The target is the Gp37 protein from Pectobacteriaceae.

Target sequence: MNTRPIIDAVIARLQQHLPTRRIASCPENILSEPDRLTLGDVLVGYRGSEFSAPEDADSPVQTQRPQLMVAVLLPELDGEDGVLATLDTVRQALGGYRLPDCHRGIRLVRDRYVGYTEGRWHYAIDCTTETLFIEDREQTDGPLLTTVNYEEKDA

Starting binder: GKKDQELYEKAVRELKEQIDNAPEFDPRWAQIKAFIIYQAFLKRGGSEKTGKKLLKKFKELIKEKQ

Computed backbone of the complex, before any changes:
């Protein structure tokens, strides 16, 4: 799973449902180059992933659960163009939505009030999904036939 | 000048309050709040020179809380 395409897919999905809003990835190092930065109305961030143990000792596959955050930063709390209505739209756009290379729809984890700063209401929604992490193995010990012997019973 | 310094001190107090009153510390949210406060400092007539000092102070405050 590549991280950037997941972020971009969430942004594109949200843009379809919020065509008048500025939707962007959550910036890193915000305070290092502030003159180059414009905060969006909605920010999408990657917070890391959880990885499950492989199913079998020889399996090169793990389940990966990316942890995503969607923040809404708007001057109005209520009304058609307010934060609350925007959160309703975000939940409906993302809950159950199938991202590229993910085998489950997005699951909403929580939303919460984050704060009120300089005339903007801040809310965030945490969500997750599932994909596969596949090891990039080199086959240096020869073909699969060197160590595996099994019988198929199918006729 | 004196107005510039007063705007600086107000901005520093605002970020400290936002961080201290948050139910939990999140450095990404702290940086977003700091950026918003920095933009307001400039809109209120704060100088670019003092603005750079303000950003440096904000990075220190956020790092100190981590």
């Amino acid at each position: 799973m590549n991280t950037r395409p997941i972020i971009d897919a969430v942004i594109a999905r949200l843009q379809q449902h919020l065509p008048t809003r500025r939707i962007a990835s959550c910036p890193e190092n915000i305070l290092s180059e502030p003159d180059r930065l414009t905060l969006g109305d909605v920010l999408v961030g990657y917070r890391g992933s959880e990885f499950s143990a492989p199913e079998d000792a020889d399996s090169p596959v793990q389940t990966q659960r990316p942890q995503l955050m969607v923040a809404v930063l708007l001057p109005e709390l209520d009304g058609e163009d307010g934060v609350l209505a925007t959160l309703d739209t975000v939940r409906q756009a993302l809950g159950g939505y199938r991202l590229p290379d993910c085998h489950r729809g997005i699951r909403l984890v929580r939303d919460r009030y984050v704060g009120y700063t300089e005339g903007r209401w801040h809310y965030a929604i945490d969500c997750t999904t599932e994909t596969l992490f596949i090891e990039d193995r080199e086959q240096t010990d020869g073909p699969l036939l060197t160590t595996v012997n099994y019988e198929e019973k199918d006729a | 000048g004196k107005k510039d310094q007063e705007l600086y001190e107000k901005a520093v107090r605002e970020l400290k309050e936002q961080i201290d009153n948050a139910p939990e510390f999140d450095p990404r949210w702290a940086q977003i709040k700091a950026f918003i406060i920095y933009q307001a400092f400039l809109k209120r007539g704060g100088s670019e020179k003092t603005g750079k000092k303000l950003l440096k102070k904000f990075k220190e405050l956020i790092k100190e809380k981590q």

All structures and binding outcomes here were computed, not measured.

## Design 1: A34L

A34L enlarged a residue in the binder's second helix that rested against target L31. With this mutation, the complex was predicted to form less readily, so the starting binder remained the reference. Leucine still touched L31, and the contacts do not explain the loss.

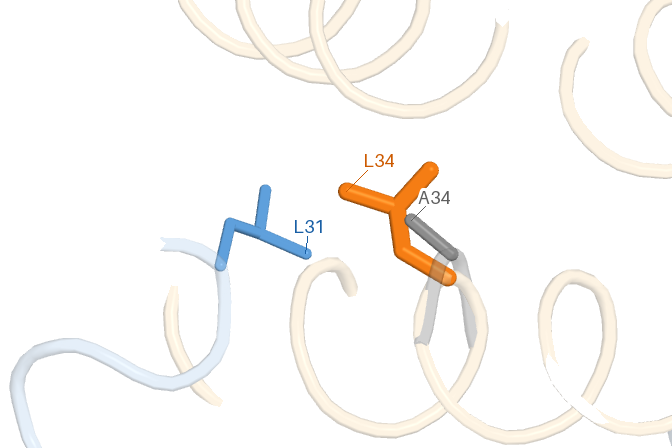
A34L beside target L31, with the old side chain gray, the new one orange and the target blue. In every panel, a dashed line is a polar contact in that particular model; the text goes by what most predictions agree on, which may be fewer bonds.

## Design 2: Q18E/A34I/F58Y

Binder Q18 hydrogen-bonded to target T117 and the Y116 backbone, while A34 and, faintly, F58 touched target L31. The variant was predicted to bind less tightly than the reference. E18 kept only the T117 bond, perhaps because glutamate cannot donate a hydrogen bond as glutamine can.

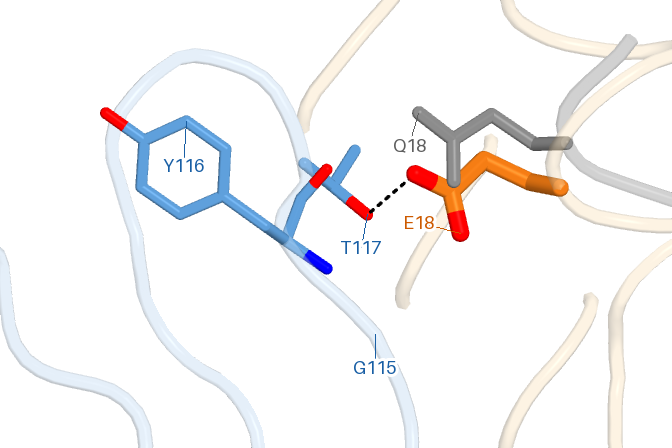
Q18E with target G115, Y116 and T117.

## Design 3: K3L/I19L/W29M

Binder K3 and I19 had no lasting target contacts, whereas W29 lay against target A71, L73, V114, H122 and A124. Predicted binding was stronger, and this design became the reference. M29 settled against target M69, A71 and V114, and nearby salt bridges rearranged. Flexible methionine may suit this largely nonpolar patch better than a rigid ring, though the leucines could also have contributed.

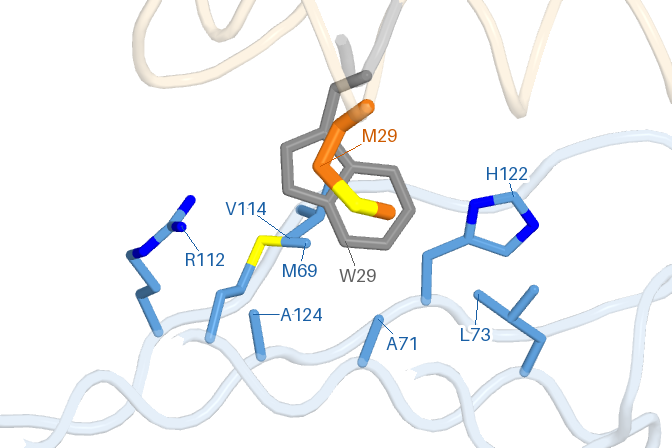
W29M with target M69, A71, L73, V114, H122 and A124.

## Design 4: R44A/F58L

Binder R44 formed a salt bridge with target E118, and F58 grazed target L31. The pair of mutations was predicted to lower affinity sharply. Neither replacement held a steady contact, and the missing salt bridge seems the likelier cost.

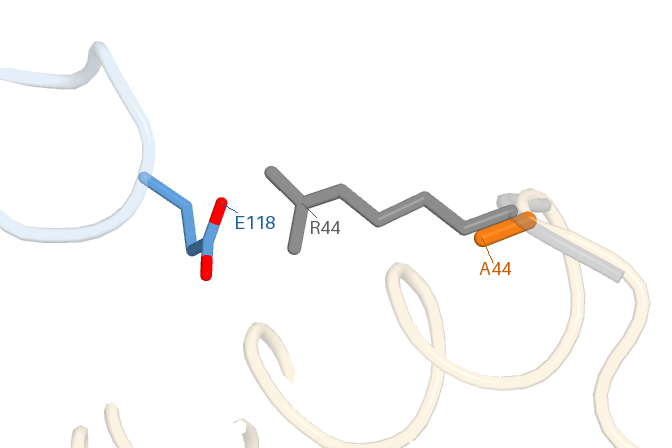
R44A beside target E118.

## Design 5: A22S/M29L/R44Y

Binder A22 brushed target V114, M29 sat in the nonpolar patch, and R44 paired with target E118. With these mutations, the complex was expected to form less readily. S22 lost contact, and L29 traded target A71 for H122 and A124. Y44 hydrogen-bonded to E118, probably an incomplete substitute for a charge pair.

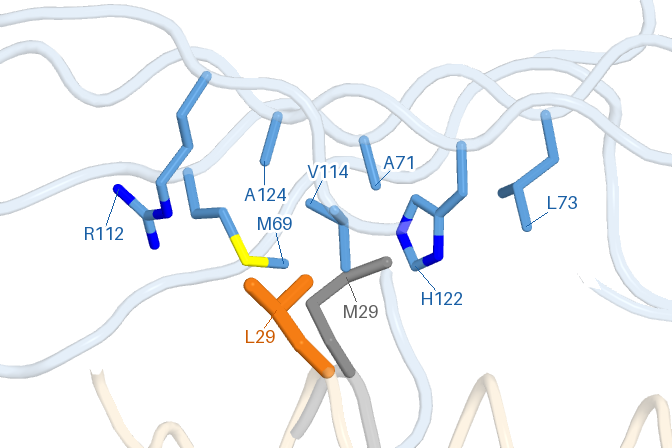
M29L with target M69, A71, V114, H122 and A124.

## Design 6: Q18R/R44M/F58Y

Binder Q18 held target Y116 and T117, R44 bridged to target E118, and F58 skimmed target L31. The modelled variant bound far less tightly than the reference. R18 kept only the Y116 backbone bond, M44 had no steady partner, and Y58 stayed peripheral. Releasing both T117 and E118 likely loosened this edge of the interface.

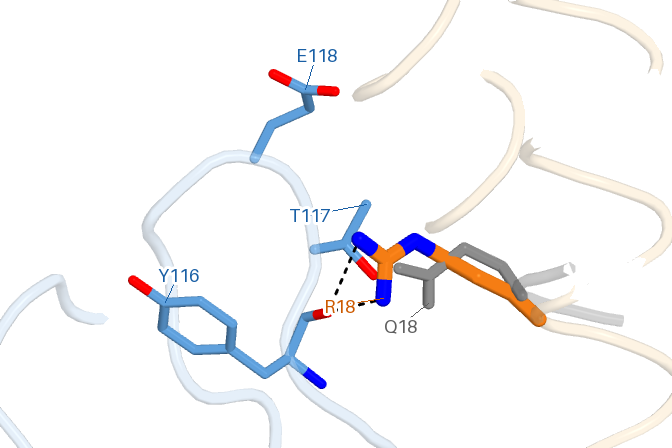
Q18R with target Y116, T117 and E118.

## Design 7: Q18T/E24Y/K59I

Alongside Q18, this design changed binder E24, which formed salt bridges with target R110 and R112, and K59, which leaned on target L31. Computed binding was much weaker. T18 scarcely reached target T117, and Y24 met only R112, while I59 still touched L31. The lost hydrogen bonds and charge pairs are plausible causes.

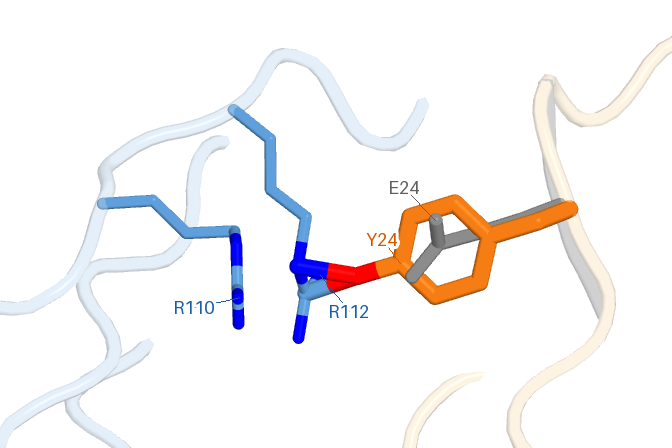
E24Y with target R110 and R112.

## Design 8: I36K

Binder I36 nestled against target L39 and E118. I36K was predicted to be strongly affinity-lowering. The variant could not be placed reliably on the target, so its contacts are unknown. Despite the nearby glutamate, a long, charged side chain may be hard to accommodate beside L39.

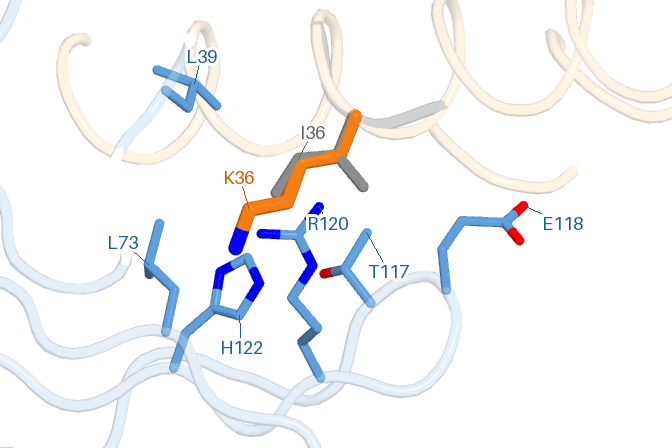
I36K laid onto the earlier design's pose, with target L39, L73, T117, E118, R120 and H122.

## Design 9: E24D/R28K/Q31H

Binder E24 paired with target R110 and R112, R28 touched target C26, and Q31 lay against target I30 and L31. After these swaps, the complex was predicted to form less readily. D24 reached only R110, K28 shifted to target M69, and H31 kept the same neighbors. Aspartate may be too short to span both arginines.

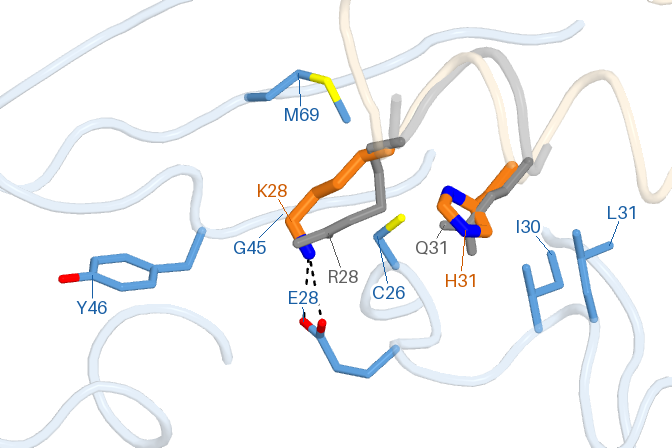
R28K and Q31H with target C26, I30, L31 and M69.

## Design 10: E14Q/I32Q/Y38W

Binder E14 grazed target E118, I32 rested on target L43, and Y38 met target P34. The variant was expected to bind far less tightly, and no dependable binding arrangement emerged. Putting polar glutamine into the hydrophobic contact at position 32 is a reasonable suspect, though it was not tested alone.

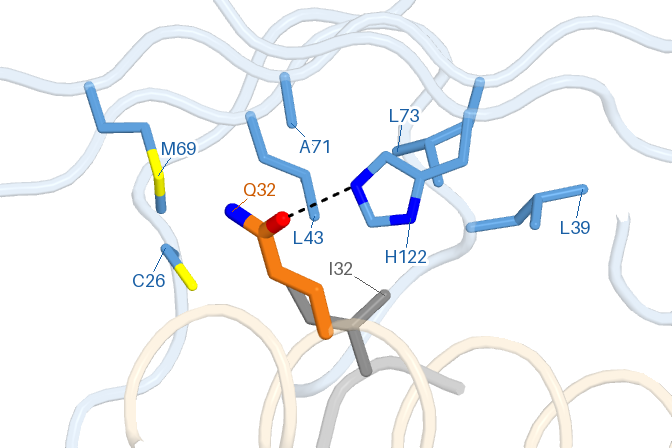
I32Q with target C26, L39, L43 and L73.

## Design 11: Q18V/D26W/F35L

Binder Q18 bonded to target Y116 and T117, D26 paired with target R112, and F35 covered target I30, P34, L37 and L39. Predicted binding was much weaker. L35 retained those neighbors, but V18 lost the hydrogen bonds. W26 exchanged the salt bridge for contact with target C26, G45, R47 and M69. Its bulk may have displaced binder M29, which left target A71 and V114.

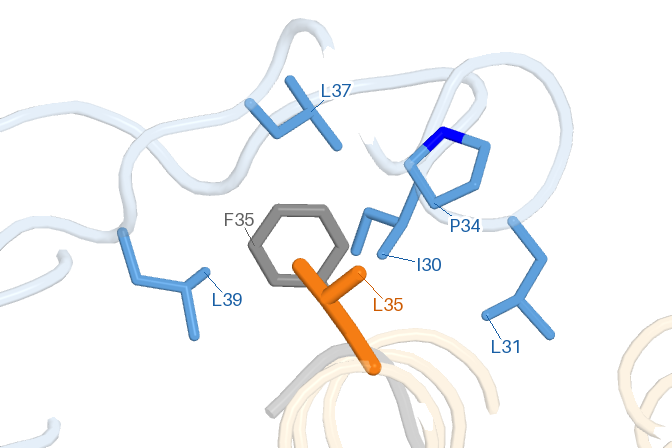
F35L with target I30, L31, P34, L37 and L39.

## Design 12: R28M/I36T

Binder R28 touched target C26, while I36 met target L39 and E118. The variant was predicted to enhance affinity and became the reference. M28 lay against target G45 and M69, and T36 against target T117 and E118. Binder M29 also gained target A124, and I32 gained target L73. Replacing a charged side chain with a nonpolar one may have let the helix sit more snugly.

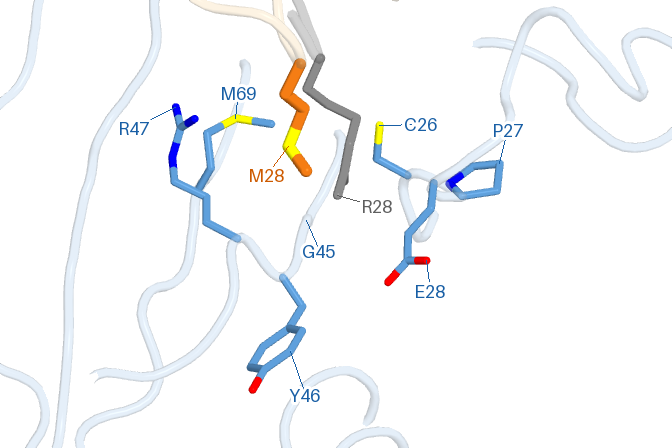
R28M with target C26, G45, R47 and M69.

## Design 13: M28L/L55Y

Binder M28 contacted target G45 and M69, and L55, in the third helix, touched target L31 and P34. With both mutated, the complex was expected to form far less readily. L28 kept its partners and added target C26, but Y55 lost P34, and binder E48 came close to the like-charged target D35. The larger ring may have shifted the helices.

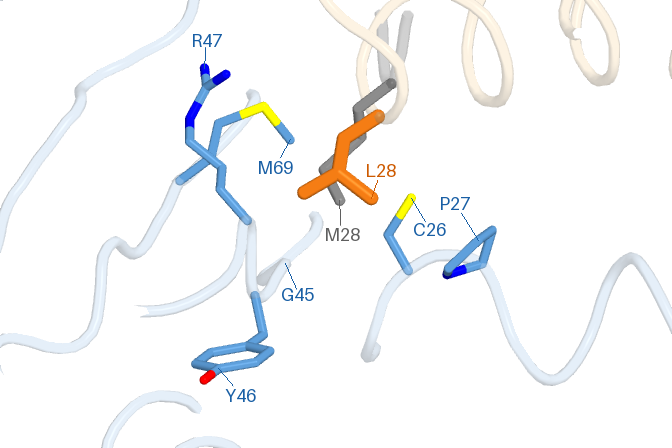
M28L with target C26, G45 and M69.

## Design 14: T36P/I62T

Binder T36 sat against target T117 and E118, while I62 brushed target L31. The modelled variant bound much less tightly than the reference. P36 retained only E118, T62 stayed marginal, and binder Q18, E24 and M29 each lost some contact. Proline cannot donate a backbone hydrogen bond and probably distorted the main binding helix.

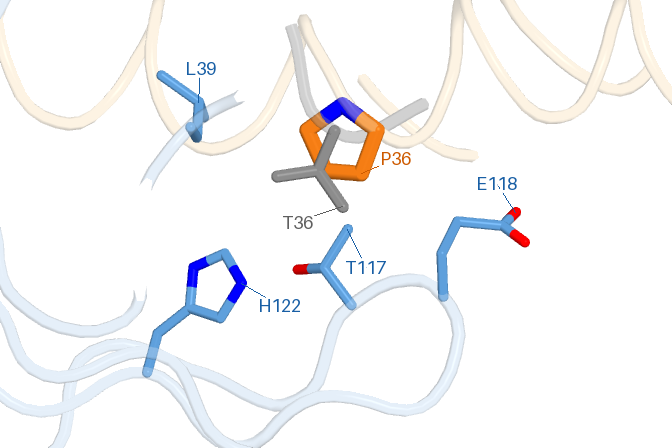
T36P with target L39, T117, E118 and H122.

## Design 15: K33A

Binder K33 lay against target V114 and hydrogen-bonded to its backbone. Computed binding of K33A was stronger, making it the new reference. Alanine only skimmed target T117 and H122, while binder E14 gained contact with target E118. Confining a long, charged lysine may have cost more than its hydrogen bond repaid.

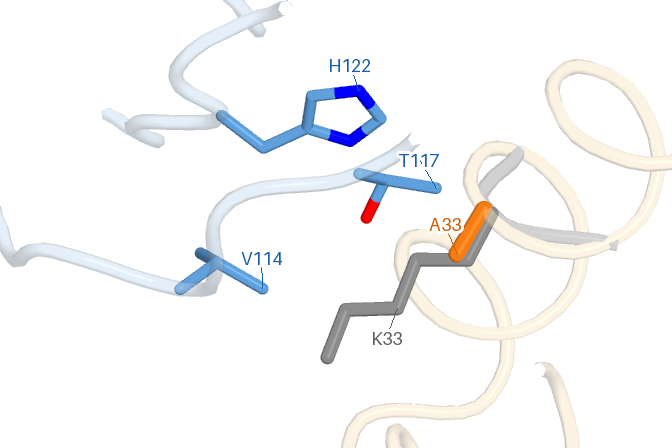
K33A with target V114, T117 and H122.

## Design 16: T36I

T36I restored the original residue where binder T36 touched target T117, E118 and H122. It was predicted to leave affinity about the same, and the reference kept threonine. Isoleucine met target L39 and E118, apparently an equally workable fit. This hints that R28M drove the gain in design 12, although K33A had since changed the surroundings.

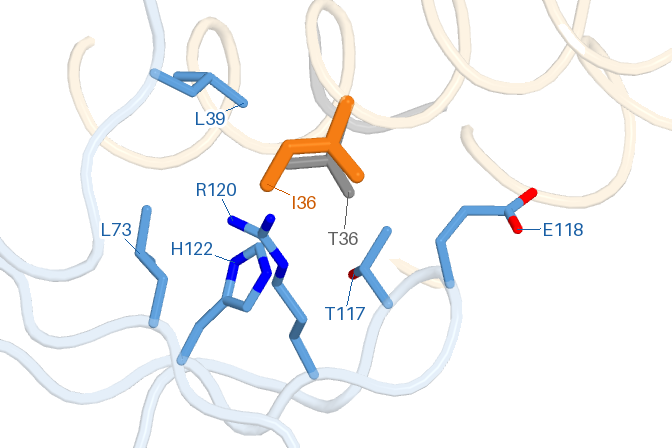
T36I with target L39, T117, E118 and H122.

## Design 17: D26E/L55Y

Binder D26 bridged target R47 and R112, and L55 rested on target L31 and P34. With these mutations, the complex was predicted to form far less readily. E26 held only R47, while Y55 kept both neighbors. The lost salt bridge may have mattered, but tyrosine's bulk is also suspect, since design 13 shared it.

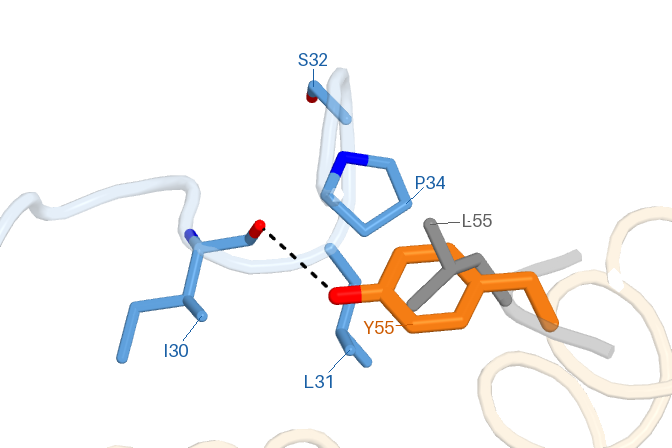
L55Y with target I30, L31, S32 and P34.

## Design 18: Q31N

Q31N shortened a binder side chain lying against target I30 and L31. The variant was expected to bind about as tightly as the reference, which stayed unchanged. Asparagine reached the same residues, suggesting that the extra length mattered little.

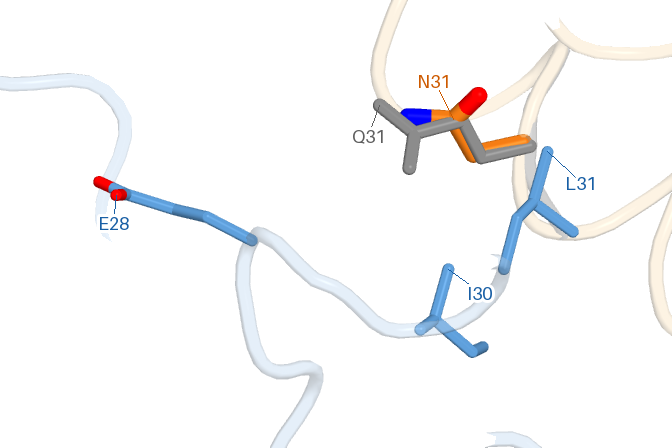
Q31N with target E28, I30 and L31.

## What the predictions favor

The best binder was design 15, carrying K3L/I19L/R28M/W29M/K33A/I36T, with predicted binding far stronger than at the start.

Final binder: GKLDQELYEKAVRELKEQLDNAPEFDPMMAQIAAFTIYQAFLKRGGSEKTGKKLLKKFKELIKEKQ

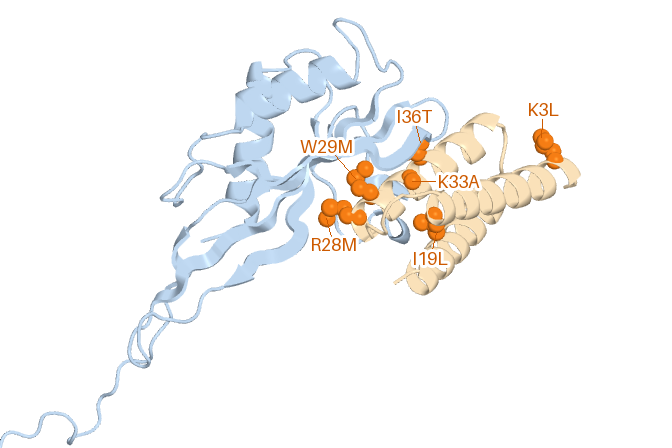
The final complex, with the target pale blue, the binder pale orange and the mutated side chains as orange spheres.

The predictions favor a largely nonpolar face on the binder's second helix: flexible methionines at 28 and 29 around target M69, isoleucine at 32 against target L43 and L73, and a hydrophobic residue such as F35 among target I30, P34, L37 and L39. Small alanines suit binder positions 33 and 34. Position 36 accepts threonine or isoleucine, and 31 accepts glutamine or asparagine. From the third helix, L55 covers target L31 and P34.

Around that core, the favored designs keep matched polar partners: binder Q18 with target Y116 and T117, acidic E24 and D26 with target R47, R110 and R112, and basic R44 with target E118. Every design that altered these binder residues fared worse, though always with other mutations present.

The clearest things to avoid are lysine at binder position 33 or 36 and added bulk at 34. Evidence from combined mutations also argues against proline at 36, a polar residue at 32 and tyrosine at 55.